# Reading a nanobody interface with RNA polymerase subunit omega

The target is DNA-directed RNA polymerase subunit omega from Sulfurovum sp.: MRTEQLTAKAMEKVNFDKYLLANAVGKRAEKIANGAEVLLDYDTSGMKYTDIALREIAEGKITVSLEG

The starting binder is a nanobody (VHH): QVQLQESGGGLVQPGGSLRLSCAASGFTFRDYHMSWVRQAPEKGLEWVSTIQAGKDKTYYKDSVKGRFTVSRDNAKNTLYLQMNSLKPEDAAQYYCARTERHPGIFIILDDSLRGQGTQVTVSS

Structure prediction before any mutation:
């Protein structure tokens, strides 16, 4: 999956709310940096944490939900 | 190694009740916030309820407030969802999942959603 297709897929997952996507990617990346388990099923060595989180959203390994 | 096994679904009439269970293993259950989510045919995944690790705080989707109660038993590594006054709109495959809470959002860790779930069917 090309990078621009990945971002487009992740945007679909958040109903095209770019601020929600940025917030979720940032918060998830912070969790991964602090030791949370990466949920991608392939080697992510050398990837930036924000790219890992973006892929998790785009590939459906995490789901972002609004409280309410 | 993380395993979540849902059970307790079934067929009920509108207004009926079911109690779902989620047995957890492969992680320190008491340290994780946990959510119930559901998916109906041809629909996306829908968040239903979250309970924090300390059992002190619960959250519900507005459409289920007052009808559903989430609870947990950390000694048994088990999450529960008591569903009362069931409506046809509640029919779905129900999953439990580990959850990260952040202000205003939940991030559902979809690891356990792939292989399991328990079906809730509400007959009209």
């Amino acid at each position: 999956m090309r990078t621009e297709q990945l971002t487009a897929k992740a945007m679909e997952k958040v109903n095209f709310d770019k601020y929600l996507l940025a917030n979720a990617v940032g918060k998830r990346a912070e969790k991964i940096a602090n030791g949370a388990e990466v949920l991608l099923d392939y080697d992510t060595s050398g990837m930036k944490y924000t790219d890992i989180a973006l892929r998790e959203i785009a590939e459906g390994k995490i789901t972002v939900s609004l409280e309410g | 190694q993380v395993q979540l096994q849902e059970s307790g679904g079934g067929l009920v009439q509108p207004g009926g009740s079911l109690r779902l269970s989620c047995a957890a293993s492969g992680f320190t259950f008491r340290d994780y916030h946990m959510s119930w989510v559901r998916q109906a045919p041809e629909k996306g995944l829908e968040w239903v309820s979250t309970i924090q690790a300390g059992k002190d705080k619960t959250y519900y989707k507005d459409s289920v407030k007052g009808r559903f109660t989430v609870s947990r038993d950390n000694a048994k590594n088990t999450l529960y969802l008591q569903m009362n006054s069931l409506k046809p709109e509640d029919a779905a495959q129900y999953y439990c999942a580990r959850t990260e809470r952040h202000p205003g959002i939940f991030i559902i860790l979809d690891d356990s959603l792939r292989g399991q779930g328990t079906q809730v069917t509400v007959s009209s």

The target's site has a helical face running from Leu20 to Lys31, a loop carrying Glu37 and Leu39, and a strand from Ile62 to Leu66, followed by Glu67. The binder's CDR3 loop lies along that strand, backbone to backbone. Numbering is sequential along each chain and follows no antibody scheme.

All structures and outcomes here are computed: a model's assessment of the interface decides each step, and nothing is measured.

## Step 1

Q: Binder Phe106 makes a backbone hydrogen bond with target Ser65 and rests against Glu67. What follows from changing phenylalanine 106 to glutamate?

A: The variant is far less likely to bind, by the model, and has no reliable placement. A negative charge beside target Glu67 probably makes a poor replacement for a nonpolar ring. The starting design remains the incumbent, our best so far.

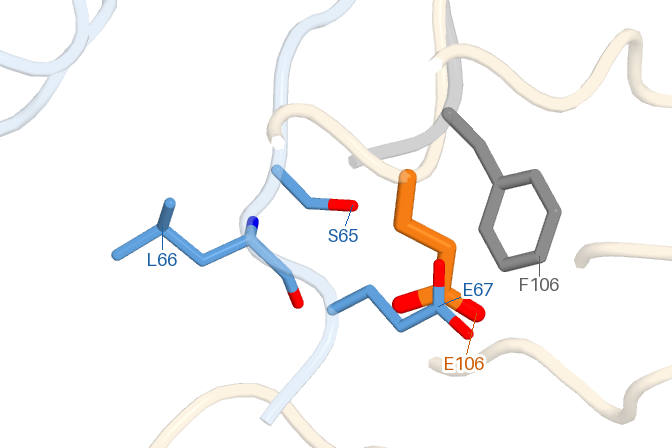
Phenylalanine 106 (gray) to glutamate (orange), with target Ser65, Leu66 and Glu67 in blue. Dashes in these pictures mark polar contacts in a single prediction; the description keeps to bonds found in a majority of the models.

## Step 2

Q: Binder Arg101 forms a salt bridge with target Glu67. What happens on changing arginine 101 to tyrosine?

A: The design is predicted to bind more tightly and becomes the incumbent. The salt bridge is gone and Tyr101 only grazes target Glu67, so the contacts do not explain the gain.

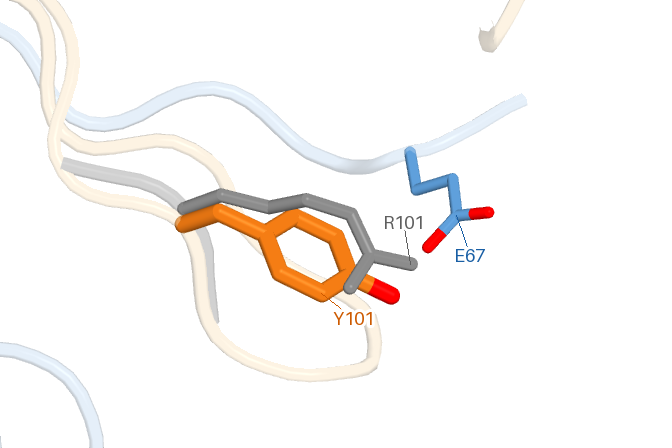
Arginine 101 to tyrosine, with target Glu67.

## Step 3

Q: Binder Phe106 still lies against target Ser65 and Glu67. How does phenylalanine 106 to isoleucine fare?

A: Predicted binding tightens, and the substitution is kept. Ile106 preserves both contacts, while binder Tyr101 now hydrogen-bonds to target Glu67 and packs against it. Binder Ile105 trades target Ala24 for Asn23. A compact nonpolar side chain may let the loop settle better.

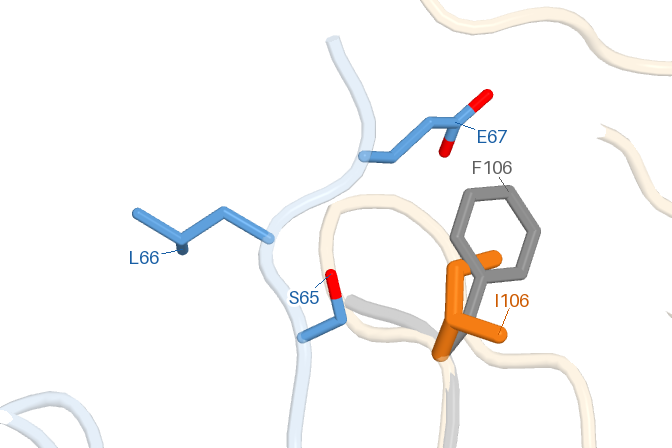
Phenylalanine 106 to isoleucine, beside target Ser65, Leu66 and Glu67.

## Step 4

Q: Binder Gly104 hydrogen-bonds through its backbone to target Glu67. What does changing glycine 104 to valine do?

A: It makes binding much less likely, by the model, which finds no convincing pose. The loop may need glycine's small size or its unusual backbone angles. The incumbent stays.

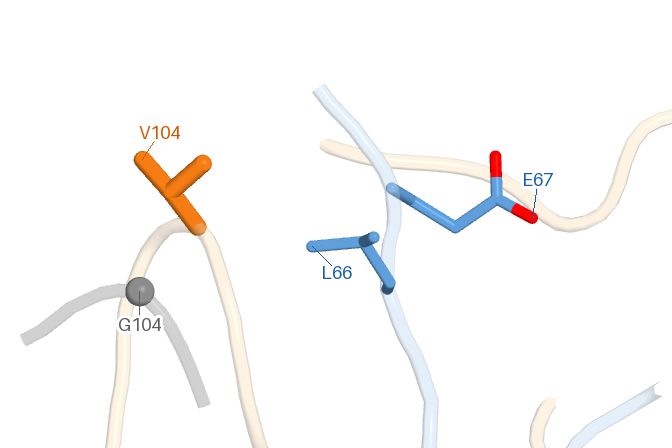
Glycine 104 to valine, near target Leu66 and Glu67.

## Step 5

Q: Binder Ile106 pairs with the backbone of target Ser65 and touches Glu67. What of isoleucine 106 to threonine?

A: The variant is predicted to bind far more weakly and is dropped. No dependable complex emerges. Threonine branches like isoleucine but is smaller and polar, which suggests that nonpolar bulk matters here.

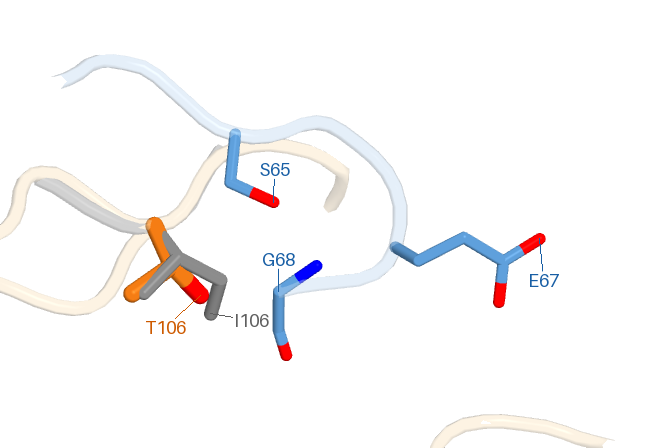
Isoleucine 106 to threonine, with target Ser65, Glu67 and Gly68.

## Step 6

Q: Return to binder Gly104 and its backbone bonds with target Glu67. What should we expect from glycine 104 to isoleucine?

A: By the model, this design is much less likely to bind, and its pose is uncertain. As with valine, a branched side chain plausibly crowds or strains the loop. Glycine is retained.

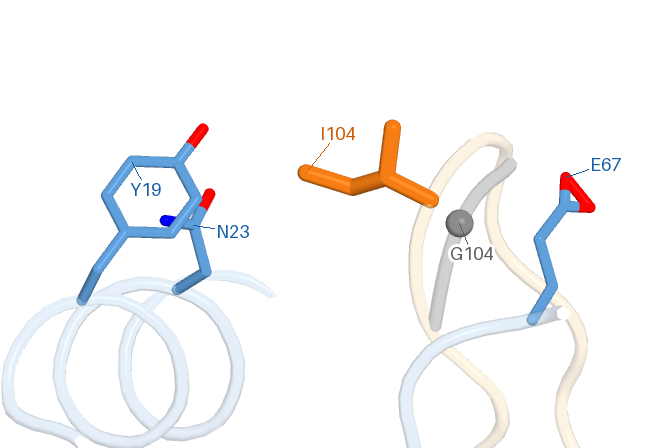
Glycine 104 to isoleucine, with target Tyr19, Asn23 and Glu67.

## Step 7

Q: Binder Ile105 touches target Leu20 and Asn23, binder Ile106 meets target Ser65 and Glu67, and binder Asp110 pairs with target Lys61. What comes of isoleucine 105 to valine, isoleucine 106 to tyrosine and aspartate 110 to glycine together?

A: Much weaker binding is predicted, so the incumbent stands. The backbone bonds at 106 and 110 survive, but Val105 loses target Asn23 and Gly110 no longer packs against target Lys61. Binder Tyr101 also lets go of target Glu67. Thinner packing may be responsible, though no single substitution can be blamed.

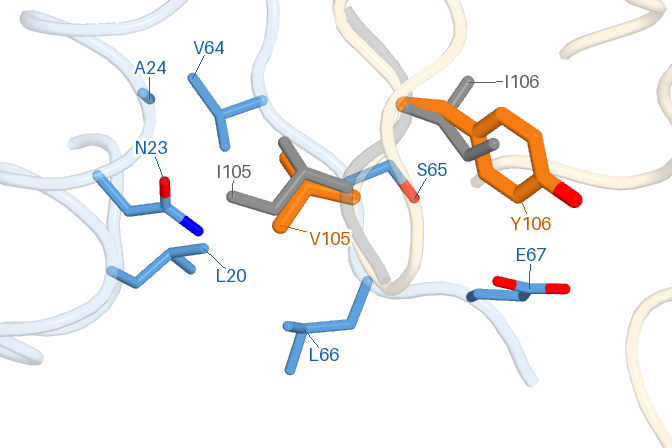
Isoleucine 105 to valine and isoleucine 106 to tyrosine, with target Leu20, Asn23, Ser65 and Glu67.

## Step 8

Q: Binder Glu100 forms a salt bridge with target Arg28 and touches Lys31, while binder Ile106 and Asp110 pair with target Ser65 and Lys61. What about glutamate 100 to aspartate, isoleucine 106 to leucine and aspartate 110 to asparagine?

A: The trio is far less likely to bind, by the model, and is set aside. Asp100 keeps the salt bridge and Asn110 gains target Gly60 and Ile62. However, Leu106 loses target Glu67, and binder Asp62 parts from target Gly68. Even conservative substitutions may disturb a close fit, although their separate effects are unknown.

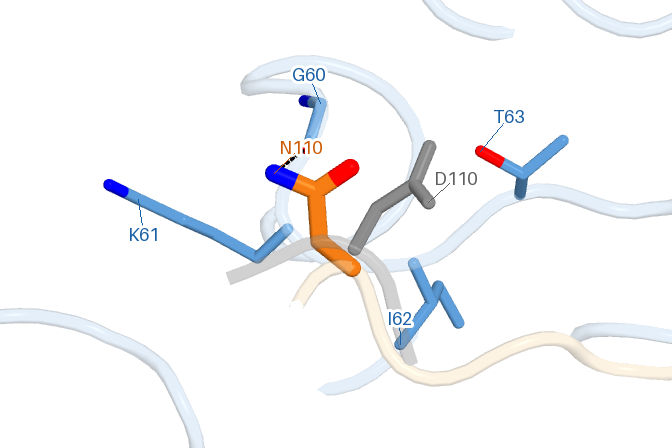
Aspartate 110 to asparagine, with target Gly60, Lys61, Ile62 and Thr63.

## Step 9

Q: Binder Glu100 lies against two positive target residues, Arg28 and Lys31. What is the effect of glutamate 100 to alanine alone?

A: Predicted binding is far weaker, and the model cannot place the binder with confidence. Alanine lacks both the charge and the reach for the salt bridge, which is the likely cost. Glu100 stays.

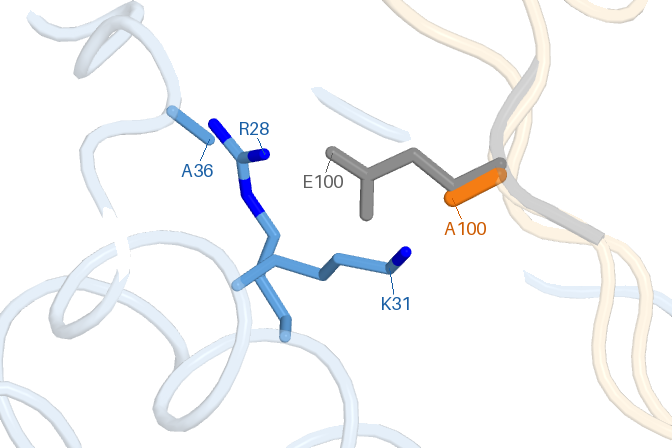
Glutamate 100 to alanine, with target Arg28, Lys31 and Ala36.

## Step 10

Q: Binder Ile105 contacts target Leu20 and Asn23, binder Ile107 rests on target Ile62, and binder Asp111 brushes target Lys61. How do isoleucine 105 to threonine, isoleucine 107 to tyrosine and aspartate 111 to arginine fare?

A: Binding becomes much less likely, by the model, and the incumbent holds. Altering two nonpolar contacts while reversing a charge may be too disruptive, but there is no trustworthy pose to inspect.

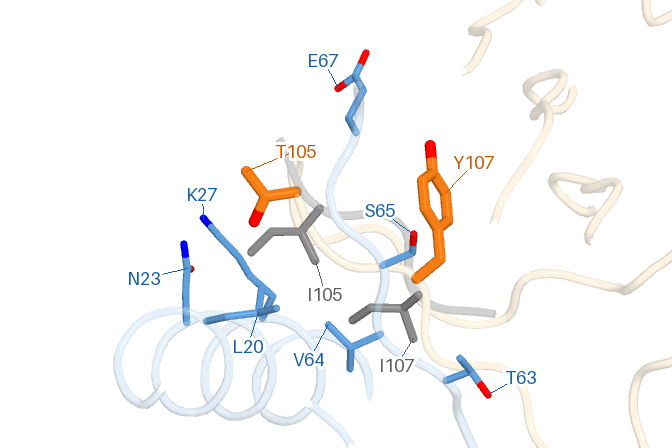
Isoleucine 107 to tyrosine and isoleucine 105 to threonine, overlaid on the earlier design's pose, with target Leu20, Asn23, Lys27 and Val64.

## Step 11

Q: Binder Gly104 bonds to target Glu67, and binder Ile107 touches target Ile62. What if we change glycine 104 to alanine and isoleucine 107 to phenylalanine?

A: The pair is predicted to bind far more weakly, with no settled pose, and is discarded. Losing glycine could suffice, given steps 4 and 6, but the larger ring may also contribute.

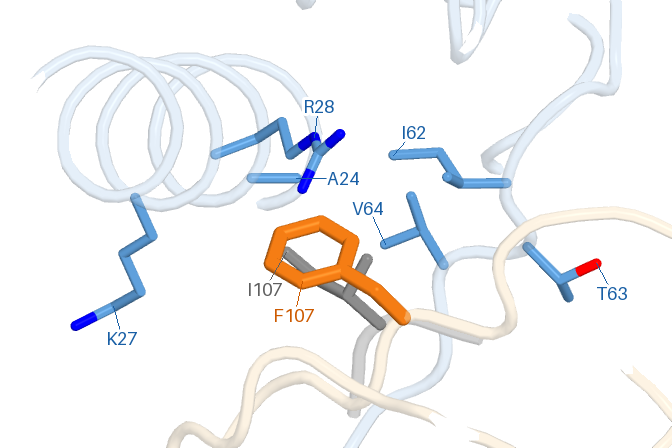
Isoleucine 107 to phenylalanine, with target Ala24, Lys27, Arg28 and Ile62.

## Step 12

Q: Binder Arg98 just reaches target Glu37, and binder Leu109 leans on target Leu39. What results from arginine 98 to lysine with leucine 109 to isoleucine?

A: The design is predicted to bind more weakly, a smaller setback than the earlier ones, and neither substitution is kept. Lys98 has no consistent target contact, while Ile109 still meets target Leu39. These small differences leave the cause unclear.

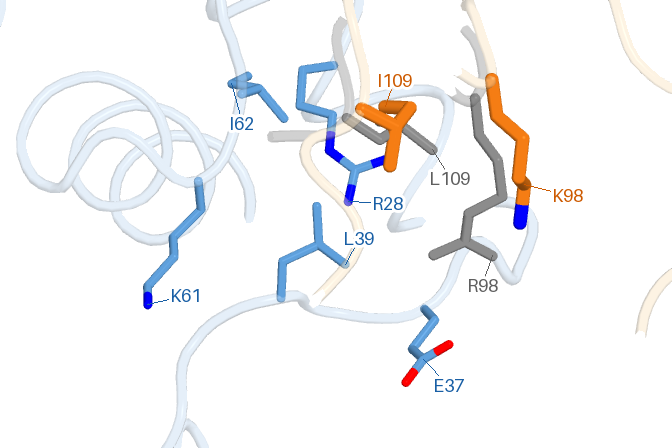
Leucine 109 to isoleucine and arginine 98 to lysine, with target Arg28, Glu37 and Leu39.

## Step 13

Q: Binder Ile105 touches target Leu20 and Asn23, and binder Asp110 pairs with target Lys61. What do isoleucine 105 to methionine and aspartate 110 to asparagine bring?

A: This design is more likely to bind, by the model, and takes over as incumbent. Met105 adds target Ala24, Lys27 and Val64. Asn110 keeps the backbone pairing, touches target Ile62 and adds hydrogen bonds to target Gly60 and Thr63. Broader packing, extra hydrogen bonding or both could account for the gain.

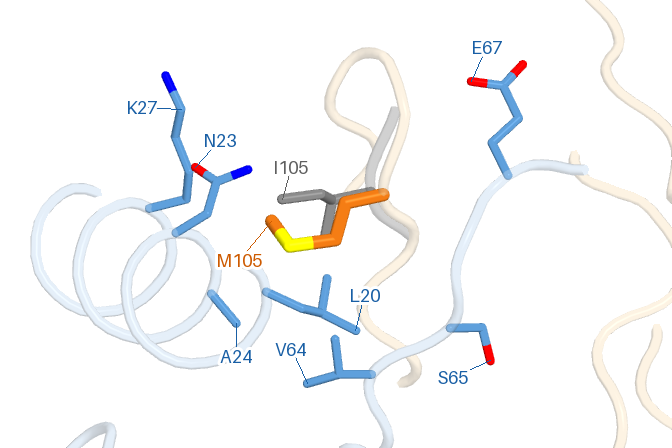
Isoleucine 105 to methionine, with target Leu20, Asn23, Ala24, Lys27 and Val64.

## Step 14

Q: Binder Tyr59, in CDR2, skims target Glu67, binder His102 touches target Lys27, and binder Met105 spans helix and strand. What follows from tyrosine 59 to histidine, histidine 102 to phenylalanine and methionine 105 to isoleucine?

A: Tighter binding is predicted, and all three are carried forward. His59 hydrogen-bonds to target Glu67, and Phe102 lies across target Lys27 and Lys31, plausibly on their nonpolar stems. Ile105 retreats to target Leu20 and Asn23, so methionine's wider reach seems dispensable here. The credit cannot be divided among the substitutions.

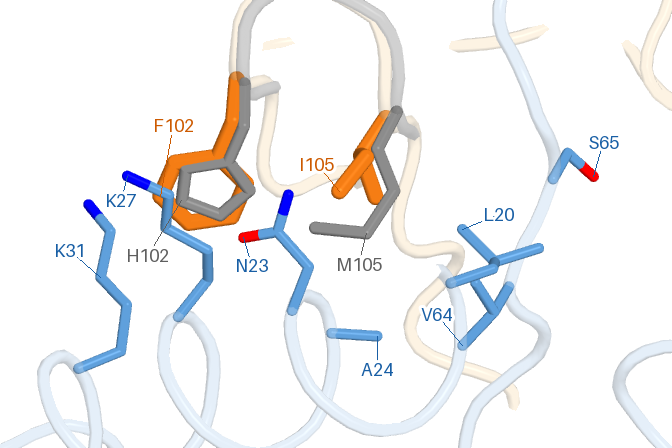
Methionine 105 to isoleucine and histidine 102 to phenylalanine, with target Leu20, Asn23, Lys27 and Lys31.

## Step 15

Q: Binder His59 hydrogen-bonds to target Glu67, which binder Pro103 grazes and Ile106 packs against. What about histidine 59 to lysine, proline 103 to lysine and isoleucine 106 to threonine?

A: The model makes this variant far less likely to bind, leaving the incumbent in place. Lys59 gains a salt bridge with target Glu67, but Thr106 loses its packing there and Lys103 finds no steady partner. Step 5 makes threonine a suspect, and losing proline may also loosen the loop.

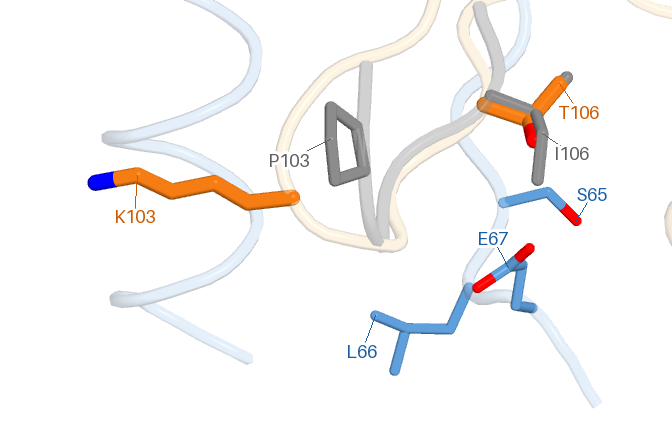
Isoleucine 106 to threonine and proline 103 to lysine, with target Ser65, Leu66 and Glu67.

## Step 16

Q: Binder Tyr101 bonds to target Glu67, binder Ile105 meets target Leu20 and Asn23, and binder Asn110 contacts target Gly60 through Thr63. How do tyrosine 101 to arginine, isoleucine 105 to asparagine and asparagine 110 to lysine fare?

A: They are predicted to weaken binding greatly and are dropped. Arg101 regains its salt bridge, but the pose shifts: binder Asn105 replaces Gly104 in pairing with target Glu67, and binder Ile107 pairs with target Ser65. Lys110 sits near the like charge of target Arg28. The strand pairing appears to slip by one residue, which may explain the loss.

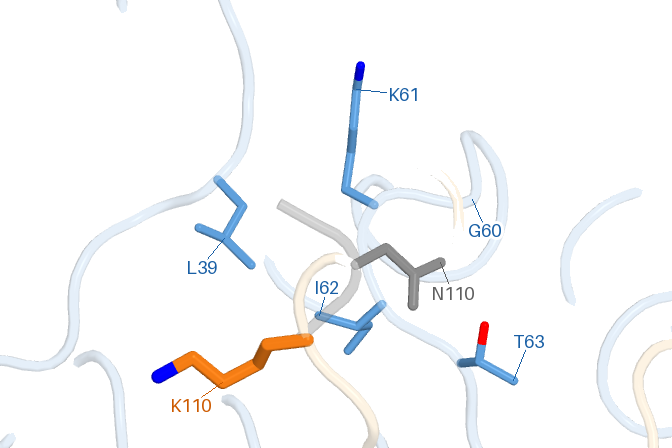
Asparagine 110 to lysine, with target Leu39 and Gly60 through Thr63.

## Step 17

Q: Binder Glu100 bridges to target Arg28, binder Tyr101 bonds to target Glu67, and binder Phe102 covers target Lys27 and Lys31. What happens with glutamate 100 to tyrosine, tyrosine 101 to histidine and phenylalanine 102 to aspartate?

A: The variant is predicted to bind much more weakly, and the incumbent remains. His101 keeps the hydrogen bond, but Tyr100 loses target Arg28 and Asp102 touches only target Lys27. The missing salt bridge is a likely contributor, in line with step 9.

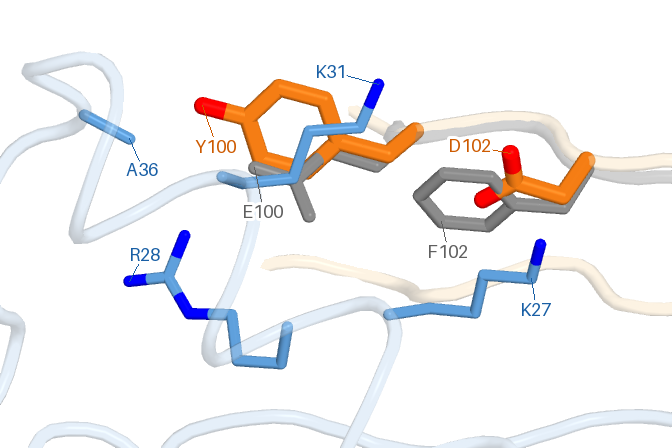
Glutamate 100 to tyrosine and phenylalanine 102 to aspartate, with target Lys27, Arg28, Lys31 and Ala36.

## The resulting design

The best design overall is the incumbent from step 14: QVQLQESGGGLVQPGGSLRLSCAASGFTFRDYHMSWVRQAPEKGLEWVSTIQAGKDKTHYKDSVKGRFTVSRDNAKNTLYLQMNSLKPEDAAQYYCARTEYFPGIIIILNDSLRGQGTQVTVSS

It differs from the start by His59, Tyr101, Phe102, Ile106 and Asn110. It is far more likely to bind, by the model, and its interface is predicted with confidence.

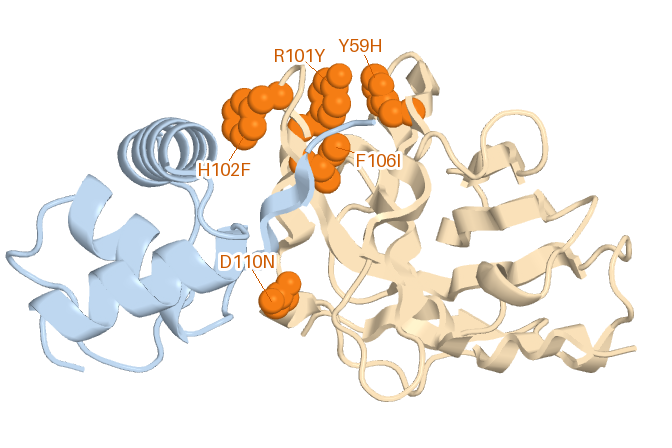
The final complex, with the target pale blue, the binder pale orange and side chains that differ from the start as orange spheres.

## What this target wants from a binder

The predictions favor a CDR3 that pairs with the target's strand and its flanks, joining the backbones of binder residues 104, 106, 108 and 110 to target Glu67, Ser65, Thr63 and Lys61. Single substitutions support glycine at 104, isoleucine at 106, tyrosine at 101 and glutamate at 100, opposite target Arg28.

Support for the binder's hydrogen-bonding His59 and Asn110, and for aromatic Phe102 over the target's lysines, comes only from combinations. The favored designs also keep nonpolar side chains at binder positions 105, 107 and 109, against target Leu20, Ile62 and Leu39 respectively.

The predictions argue against a side chain at 104, a polar or charged residue at 106, and removing the acid at 100. They also caution against counting on a salt bridge to target Glu67, since the favored design meets that residue with hydrogen bonds and close packing.